# Substitutions in an antibody Fv against butyrate kinase from *Dyella psychrodurans*

The target is butyrate kinase, an enzyme that interconverts butyrate and butyryl phosphate; the chain shown may be one domain of it. The binder is an antibody Fv.

Target sequence: MISIVLLINPGSSKIEKLEEAPELLERDGIVFSLRGGPRTPQPTGDRVWDPVAVYAPDELTEEEFQQLFEASRGRVQELNLKY

Starting Fv, heavy then light chain: VH: QVQLPESGPRLVKPSETLSLTCSVSGESISSSGKASTWIRQHPGKGLEWIGNIYSRLPTNYSPSLKTRLTISIDTSKNQFYLRLNSATAADTAVYYCARLNTGFTPSVGPYTTIKVWGQGTTVTVSS VL: DIVMTQSPLSLPVTPGEPASISCRSSQSLLISDGNSDLDWYLQKPGQSPQLLIYLASKRASGVPDRFSGSGSGTYFTLKISRVEAEDVGVYYCMQSLGPPITFGQGTKVEIK

Here is the predicted structure of the unmutated complex.
């Protein structure tokens, strides 16, 4: 299982569990592209993590994605893990 | 410096569409890390968030209004819009547009706040 | 939805006296860096709201230092060390941690 982190906008995100991390996903009429991972985070304490893959709307430039990523870190724990 | 005048009809008949425009001056509506926001205030009541629109990102809508609500943006005019279908007397309120800032610096970290509010425009839904 | 509850809803004050307003959230407002994403706004009579405090404790630009915010997680306080006549109006707390954005009911501060 892979944790699929969908970054939607600065105010919202979703996490889904999938067996694969395809390059493109469609949810609610929006095409999301794989921007990072899948990569397995280091354990935190006793917790072992599934591999994490980060997605964002395909139309975003790299700069727009980086801003969305930074804006999302406050509420999405998976964006703050070490790998 | 940033100003957000609201405009649109102040009287709307029941069952018709409530439509408002927010004109943004002093900054680009597409500015990185900012959203365009609608908030309303019913007579003698508190503030109610309606929705956020981001340039090139999916819109957030208030769950209670979502089925009647459309928020849109026109970056070439530096404007954003509110459309609320099937208006009723319960939609009578002062409507504010606002700019929602998402900030991040090494010293402050991520945050989200409303720094700039429009003047507000009263919309009455009545026969 | 995160419910924001303010107390008191009405606060008559004498100029020169301190005032204190509380805000409680139904869920934690902590973000990843340990701050809480909680704002305070003042709506003066006949005006639009204006930002006073963000991140629970940080004063917005131009806000007098008689205003201070404190609290973390689910319980927050706005204090005015010496109320002035220009401080009358309705105070709102707001959370923007997740949609929907929600406000407290408001606290009306008036001169008695």
């Amino acid at each position: 299982m892979i944790s699929i982190v969908l970054l939607i906008n600065p105010g919202s995100s979703k996490i889904e569990k999938l067996e694969e991390a395809p390059e493109l996903l469609e949810r609610d009429g929006i095409v999301f592209s794989l921007r990072g991972g899948p990569r397995t985070p280091q354990p935190t304490g006793d917790r072992v993590w599934d591999p994490v893959a980060v997605y964002a709307p395909d139309e975003l430039t790299e700069e727009e994605f980086q801003q969305l990523f930074e804006a999302s870190r406050g509420r999405v724990q998976e964006l703050n893990l070490k790998y | 410096q940033v100003q957000l005048p609201e405009s649109g009809p102040r009287l709307v008949k029941p069952s018709e569409t409530l439509s408002l425009t927010c004109s943004v001056s002093g900054e680009s509506i597409s500015s990185s890390g900012k959203a365009s926001t609608w908030i309303r205030q019913h007579p003698g009541k508190g503030l109610e968030w309606i929705g956020n629109i981001y340039s090139r990102l999916p819109t957030n809508y208030s769950p209670s209004l979502k089925t009647r609500l459309t928020i849109s943006i026109d970056t070439s005019k530096n404007q954003f819009y509110l459309r609320l279908n099937s208006a009723t007397a319960a939609d009578t309120a002062v409507y504010y547009c606002a700019r929602l800032n998402t900030g991040f610096t090494p010293s402050v970290g991520p945050y989200t706040t409303i720094k700039v509010w429009g003047q507000g425009t009263t919309v009455t839904v009545s026969s | 939805d995160i419910v924001m509850t303010q107390s008191p809803l009405s606060l008559p004050v004498t100029p020169g006296e301190p005032a204190s307003i509380s805000c409680r959230s139904s869920q934690s407002l902590l973000i990843s860096d340990g701050n809480s994403d909680l704002d305070w706004y003042l709506q003066k009579p006949g005006q639009s709201p204006q930002l006073l405090i963000y991140l629970a404790s940080k004063r917005a630009s131009g806000v007098p230092d008689r205003f201070s915010g404190s609290g973390s997680g689910t319980y927050f306080t706005l204090k005015i060390s010496r109320v002035e006549a220009e401080d009358v109006g309705v105070y709102y707390c707001m959370q923007s941690l997740g949609p929907p954005i929600t406000f407290g009911q408001g606290t009306k501060v008036e001169i008695k």

Binder residues carry the prefix H: or L:, target residues carry none, and numbering is sequential along each chain shown. Every structure and binding effect described here is computed, not measured, and whether any of these designs really binds is unknown.

The site combines strand residues (I8, N9, S12, I30), the loop residues P10, G11, E59 and L60, and helical residues including E64, Q67, L68, A71, G74 and R75. In the starting model, CDR-H2 supplies much of the contact: H:Y54 lies against N9 and P10, H:R56 forms a salt bridge with E64, H:L57 covers N9, L60 and L68, and H:N60 hydrogen-bonds to N9 and S12. The light chain meets the stretch from R73 to R75.

Each variant below is compared with the parent sequence, meaning the best design so far. The parent changes only where the text says so.

## 1. G to K at H:33

This substitution in CDR-H1 replaces a glycine that makes no steady contact with the target. Following G to K at H:33, the target is predicted to be bound about as well as by the parent sequence, which stands. The lysine finds no steady partner either, which is consistent with the small effect.

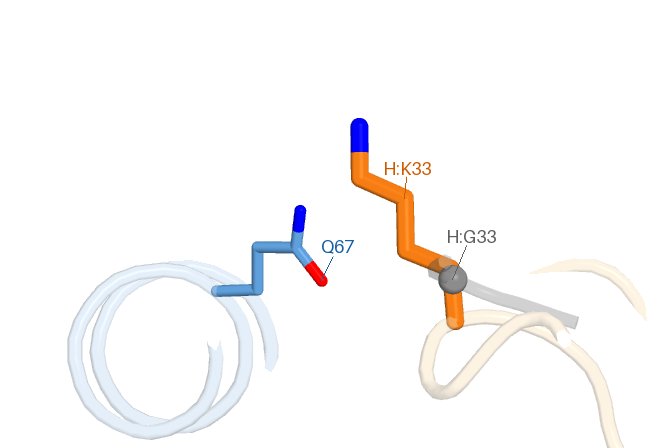
Close-up of G to K at H:33 with target residue Q67; the old side chain is gray, the new one orange and the target blue. Each close-up shows one of several predicted models, with close polar atoms joined by dashes; the text goes by what most predictions agree on, which may be fewer bonds.

## 2. S to T at H:32, L to I at H:57, G to M at L:98

H:S32 hydrogen-bonds to Q67, H:L57 packs against N9, L60 and L68, and L:G98 only grazes G11. Scored as a triple variant, the predicted verdict is strongly detrimental, and the parent stands. The model gives no reliable placement, so no new contacts can be read. All three substitutions alter side-chain shape, and a poorer fit is a plausible cause, but the loss cannot be assigned to any one of them.

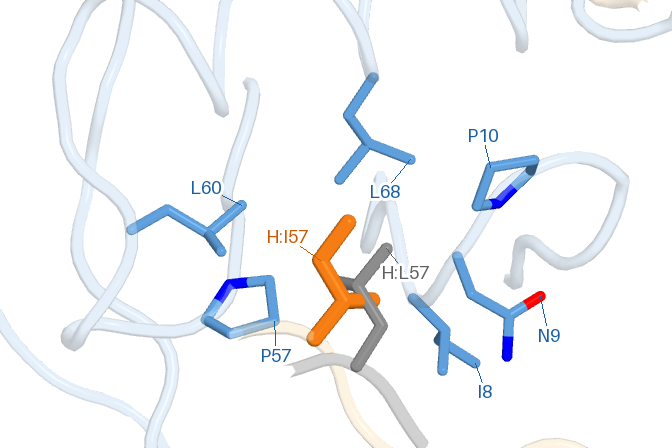
Close-up of L to I at H:57, with target residues I8, N9, P10, P57, L60 and L68.

## 3. S to V at L:32

In CDR-L1, the side chain of L:S32 hydrogen-bonds to the backbone of R73, while its backbone pairs with that of G74. As a variant of the parent sequence, S to V at L:32 is predicted to be a stronger binder of the target, and it becomes the new parent. The side-chain hydrogen bond disappears, but the backbone pairing stays, and valine now packs against G74, R75 and Q77. L:I31 loses its contact with G74. The likely gain is the larger nonpolar surface of valine.

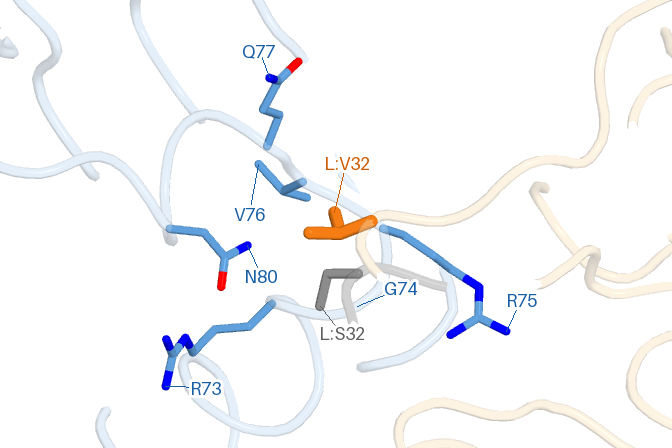
Close-up of S to V at L:32, with target residues R73, G74, R75, V76, Q77 and N80.

## 4. Y to T at H:54, R to H at H:56, T to Q at H:102

H:Y54 packs on N9 and P10 and hydrogen-bonds to the backbone of G11. H:R56 pairs with E64 and hydrogen-bonds to the backbone of E59. H:T102, in CDR-H3, rests on P10. The predicted outcome of the three together is a complex destabilized by a large margin, so the parent is retained. No trustworthy pose is available for the variant. Threonine lacks the aromatic ring, and histidine is a weaker source of positive charge for E64; either may contribute, but the triple does not separate them.

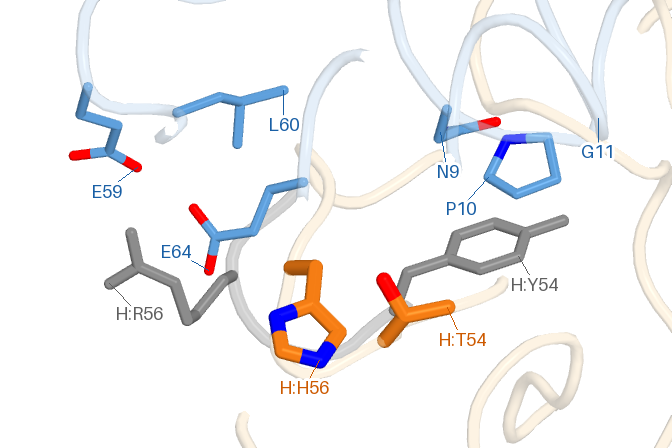
Close-up of R to H at H:56 and Y to T at H:54, laid onto the parent's pose, with target residues N9, P10, G11, E59, L60 and E64.

## 5. N to F at H:60, T to I at H:102, F to W at H:104

H:N60 hydrogen-bonds to N9 and S12, H:T102 packs on P10, and H:F104 has no steady contact. Following these substitutions, the target is predicted to be bound far worse than by the parent sequence, which is kept. The interface is again not placed with confidence. Phenylalanine is bulky and its side chain cannot hydrogen-bond to N9 or S12, which may account for part of the loss, though the other two changes remain possible contributors.

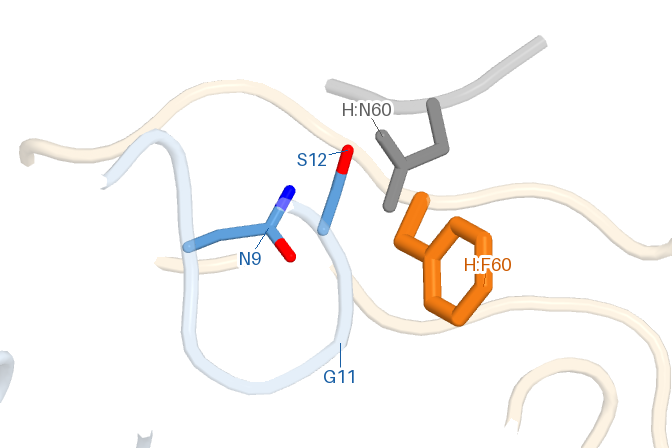
Close-up of N to F at H:60, with target residues N9, G11 and S12.

## 6. L to M at H:57, G to R at H:103, G to L at L:98

H:L57 packs on N9, L60 and L68, H:G103 has no steady contact, and L:G98 just reaches G11. Scored together, these substitutions receive a predicted verdict of detrimental, and the parent stands. Methionine keeps all three contacts of leucine and adds P10, while H:R103 and L:L98 find no steady contact. Elsewhere, H:P110 gains A71 and L:V32 loses R75. These modest shifts do not clearly explain the result.

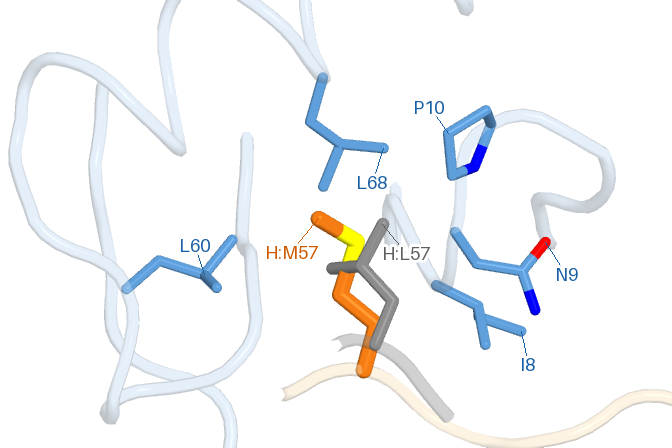
Close-up of L to M at H:57, with target residues I8, N9, P10, L60 and L68.

## 7. N to S at H:60, S to L at L:96

H:N60 hydrogen-bonds to N9 and S12, and L:S96, in CDR-L3, makes only marginal contact with R75. As a variant of the parent sequence, the pair is predicted to be a stronger binder of the target, and both substitutions are carried forward. H:S60 keeps the hydrogen bond to N9 but not the one to S12, and the backbone of L:L96 hydrogen-bonds to R75. Serine is small and still polar, which may be enough for N9; the pair does not show which change brings the gain.

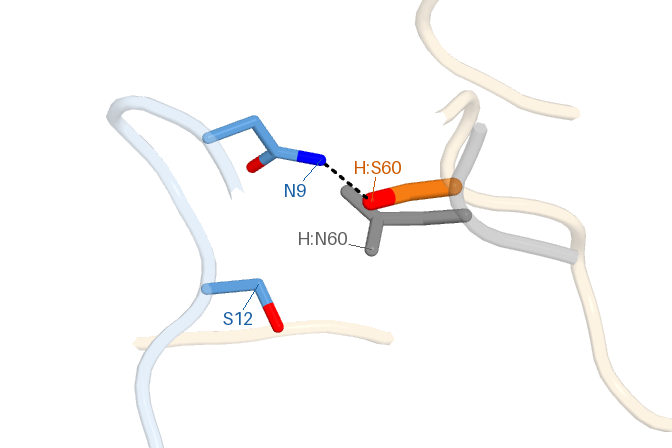
Close-up of N to S at H:60, with target residues N9 and S12.

## 8. S to L at H:60, L to V at L:97

H:S60 hydrogen-bonds to N9. L:L97 packs on R75 and hydrogen-bonds to it through its backbone. The predicted outcome of this pair is a heavily destabilized complex, and the parent remains in place. The variant has no dependable pose. A leucine side chain cannot hydrogen-bond to N9, a probable weakness, but the shorter valine at L:97 may also matter.

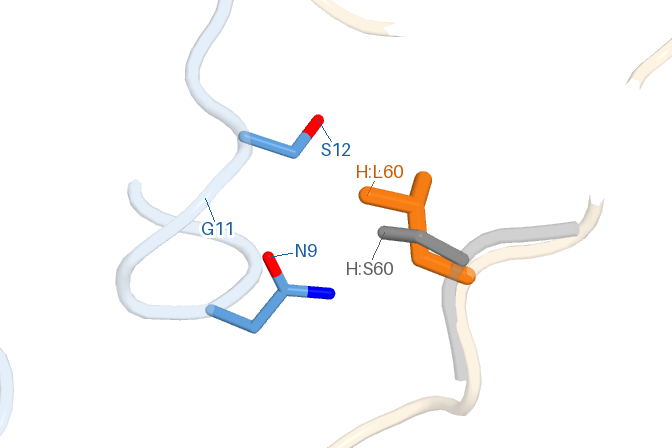
Close-up of S to L at H:60, with target residues N9, G11 and S12.

## 9. Y to N at H:54, R to Y at H:56

H:Y54 packs on N9 and P10, and H:R56 holds E64 by a salt bridge and the backbone of E59 by a hydrogen bond. Following the two substitutions, the target is predicted to be bound far worse than by the parent sequence, which is kept. The model does not settle on a convincing interface. Tyrosine carries no positive charge to pair with E64, and asparagine has no aromatic ring to cover N9 and P10; both losses are plausible causes, and they are not separated.

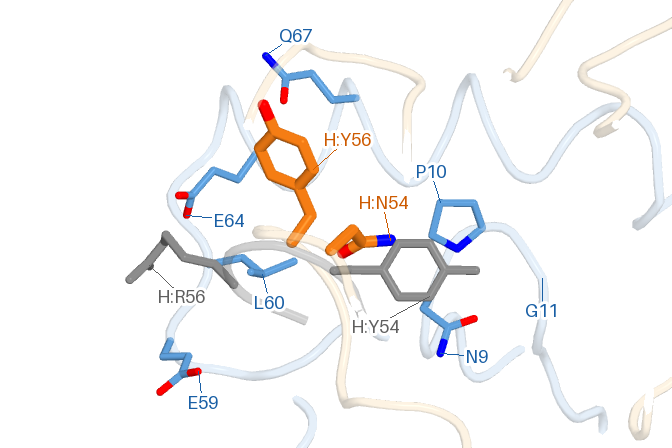
Close-up of R to Y at H:56 and Y to N at H:54, laid onto the parent's pose, with target residues N9, P10, G11, E59, L60, E64 and Q67.

## 10. S to K at H:60, V to S at L:32

H:S60 hydrogen-bonds to N9. L:V32 pairs with G74 through its backbone and packs on G74, R75, Q77 and N80. Scored together, these substitutions receive a predicted verdict of severely detrimental, and neither is adopted. Again no contacts can be read with confidence. Serine at L:32 gives up nonpolar surface, and lysine at H:60 is much longer than serine and charged; both may contribute, in unknown proportion.

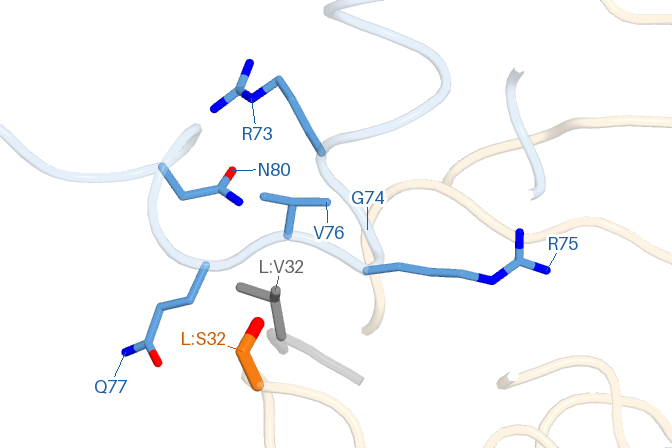
Close-up of V to S at L:32, laid onto the parent's pose, with target residues R73, G74, R75, V76, Q77 and N80.

## 11. L to F at H:57

H:L57 packs on N9, L60 and L68. As a variant of the parent sequence, L to F at H:57 is predicted to be a stronger binder of the target, and it becomes the new parent. Phenylalanine keeps those contacts and adds P10. H:Y54 gains a hydrogen bond to N9, while H:R56 loses the one to the backbone of E59 and H:T112 loses one to R75. The larger aromatic surface probably helps, although methionine reaches the same four residues in a weaker triple variant, so the contact list alone is not a full explanation.

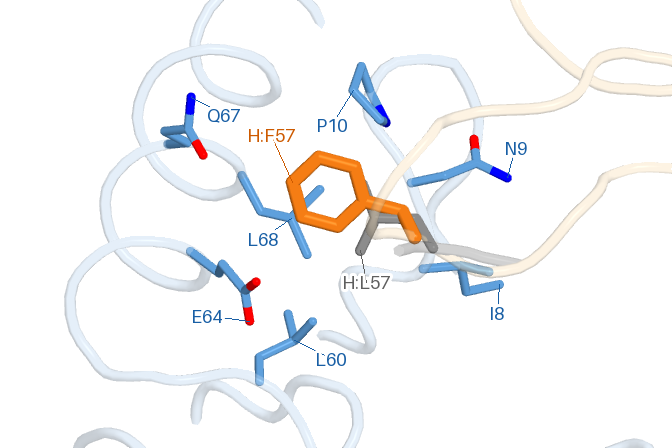
Close-up of L to F at H:57, with target residues I8, N9, P10, L60, E64, Q67 and L68.

## 12. L to S at L:96

The backbone of L:L96 hydrogen-bonds to R75. The predicted outcome of L to S at L:96 is a complex left about as stable as before, and the parent keeps its leucine. L:S96 only brushes R75, and H:Y54 loses its hydrogen bond to the backbone of G11. In exchange, H:T112 and the backbone of L:L97 hydrogen-bond to R75, and H:T102 packs on P10. These gains may offset the losses.

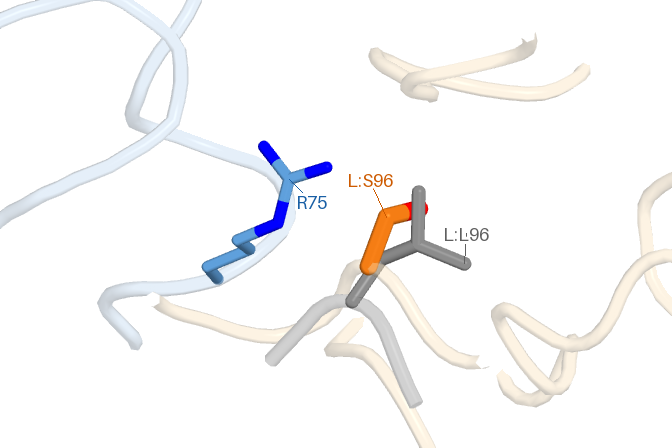
Close-up of L to S at L:96, with target residue R75.

## 13. T to S at H:102

In the current parent, H:T102 has no steady contact with the target. Following T to S at H:102, the target is predicted to be bound about as well as by the parent sequence, which is unchanged. Serine makes no steady contact either, so the loss of one methyl group appears to matter little here.

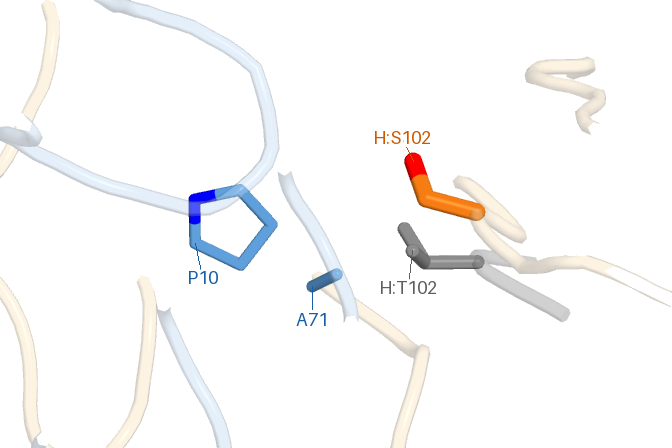
Close-up of T to S at H:102, with target residues P10 and A71.

## 14. G to V at H:33, L to G at H:100, K to A at H:115

None of the three old residues touches the target steadily. Scored together, these substitutions receive a predicted verdict of beneficial, and all three enter the new parent. H:V33 now packs on P10 and A71, whereas H:G100 and H:A115 make no steady contact. L:I31 gains packing on R75, and L:L97 loses it. The nonpolar contact of valine is a reasonable source of the gain, but the other two changes are not excluded.

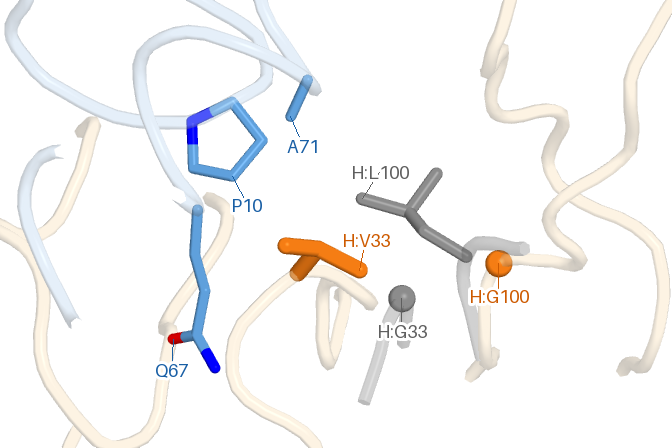
Close-up of G to V at H:33 and L to G at H:100, with target residues P10, Q67 and A71.

## 15. F to Y at H:57

H:F57 packs on N9, P10, L60, E64 and L68. As a variant of the parent sequence, F to Y at H:57 is predicted to be about as effective a binder of the target, and phenylalanine is retained. Tyrosine keeps every one of these contacts and adds a side-chain hydrogen bond to the backbone of E64. The cost of burying a polar hydroxyl may cancel that bond.

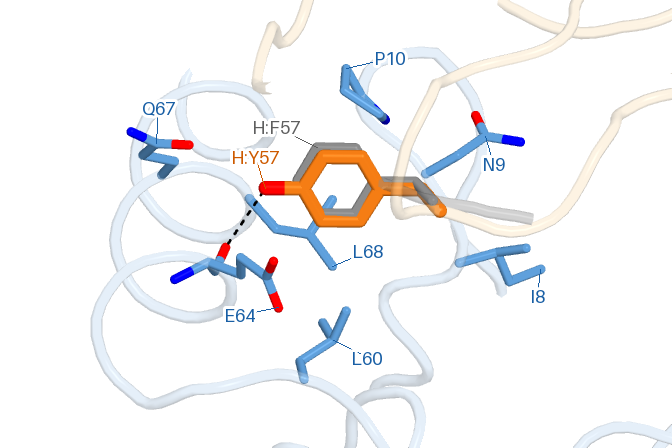
Close-up of F to Y at H:57, with target residues I8, N9, P10, L60, E64, Q67 and L68.

## The final design

The best design is the parent left after the last variant. It carries V33, F57, S60, G100 and A115 in the heavy chain and V32 and L96 in the light chain, and it is predicted to bind far better than the starting Fv.

Final Fv, heavy then light chain: VH: QVQLPESGPRLVKPSETLSLTCSVSGESISSSVKASTWIRQHPGKGLEWIGNIYSRFPTSYSPSLKTRLTISIDTSKNQFYLRLNSATAADTAVYYCARGNTGFTPSVGPYTTIAVWGQGTTVTVSS VL: DIVMTQSPLSLPVTPGEPASISCRSSQSLLIVDGNSDLDWYLQKPGQSPQLLIYLASKRASGVPDRFSGSGSGTYFTLKISRVEAEDVGVYYCMQLLGPPITFGQGTKVEIK

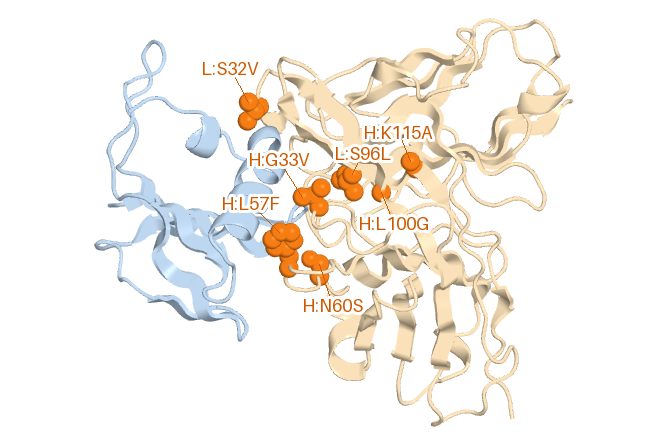
The whole final complex, with the target pale blue, the binder pale orange and the side chains that differ from the start shown as orange spheres.

## What this target wants from a binder

The predictions favor a CDR-H2 that carries most of the interface. H:57 needs a broad nonpolar side chain over N9, P10, L60 and L68: phenylalanine improves on leucine in isolation, and tyrosine matches it. Isoleucine and methionine appear only in losing combinations. H:60 favors a small polar residue that hydrogen-bonds to N9; phenylalanine, leucine and lysine all occur in much weaker variants, though never alone.

Tyrosine at H:54, against N9 and P10, and arginine at H:56, paired with E64, are best kept. Both replacements of this pair coincide with large predicted losses, but the two positions are never tested separately.

At L:32, beside G74 and Q77, valine is favored over serine. At H:33, valine can reach P10 and A71 and belongs to an improved triple, while lysine brings no benefit. L:96 tolerates serine or leucine, and H:102 tolerates serine in place of threonine.

The predictions advise caution with larger residues at L:98 and with changes at H:32 or L:97, since each occurs only in weaker combinations. None of those losses is traced to a single substitution.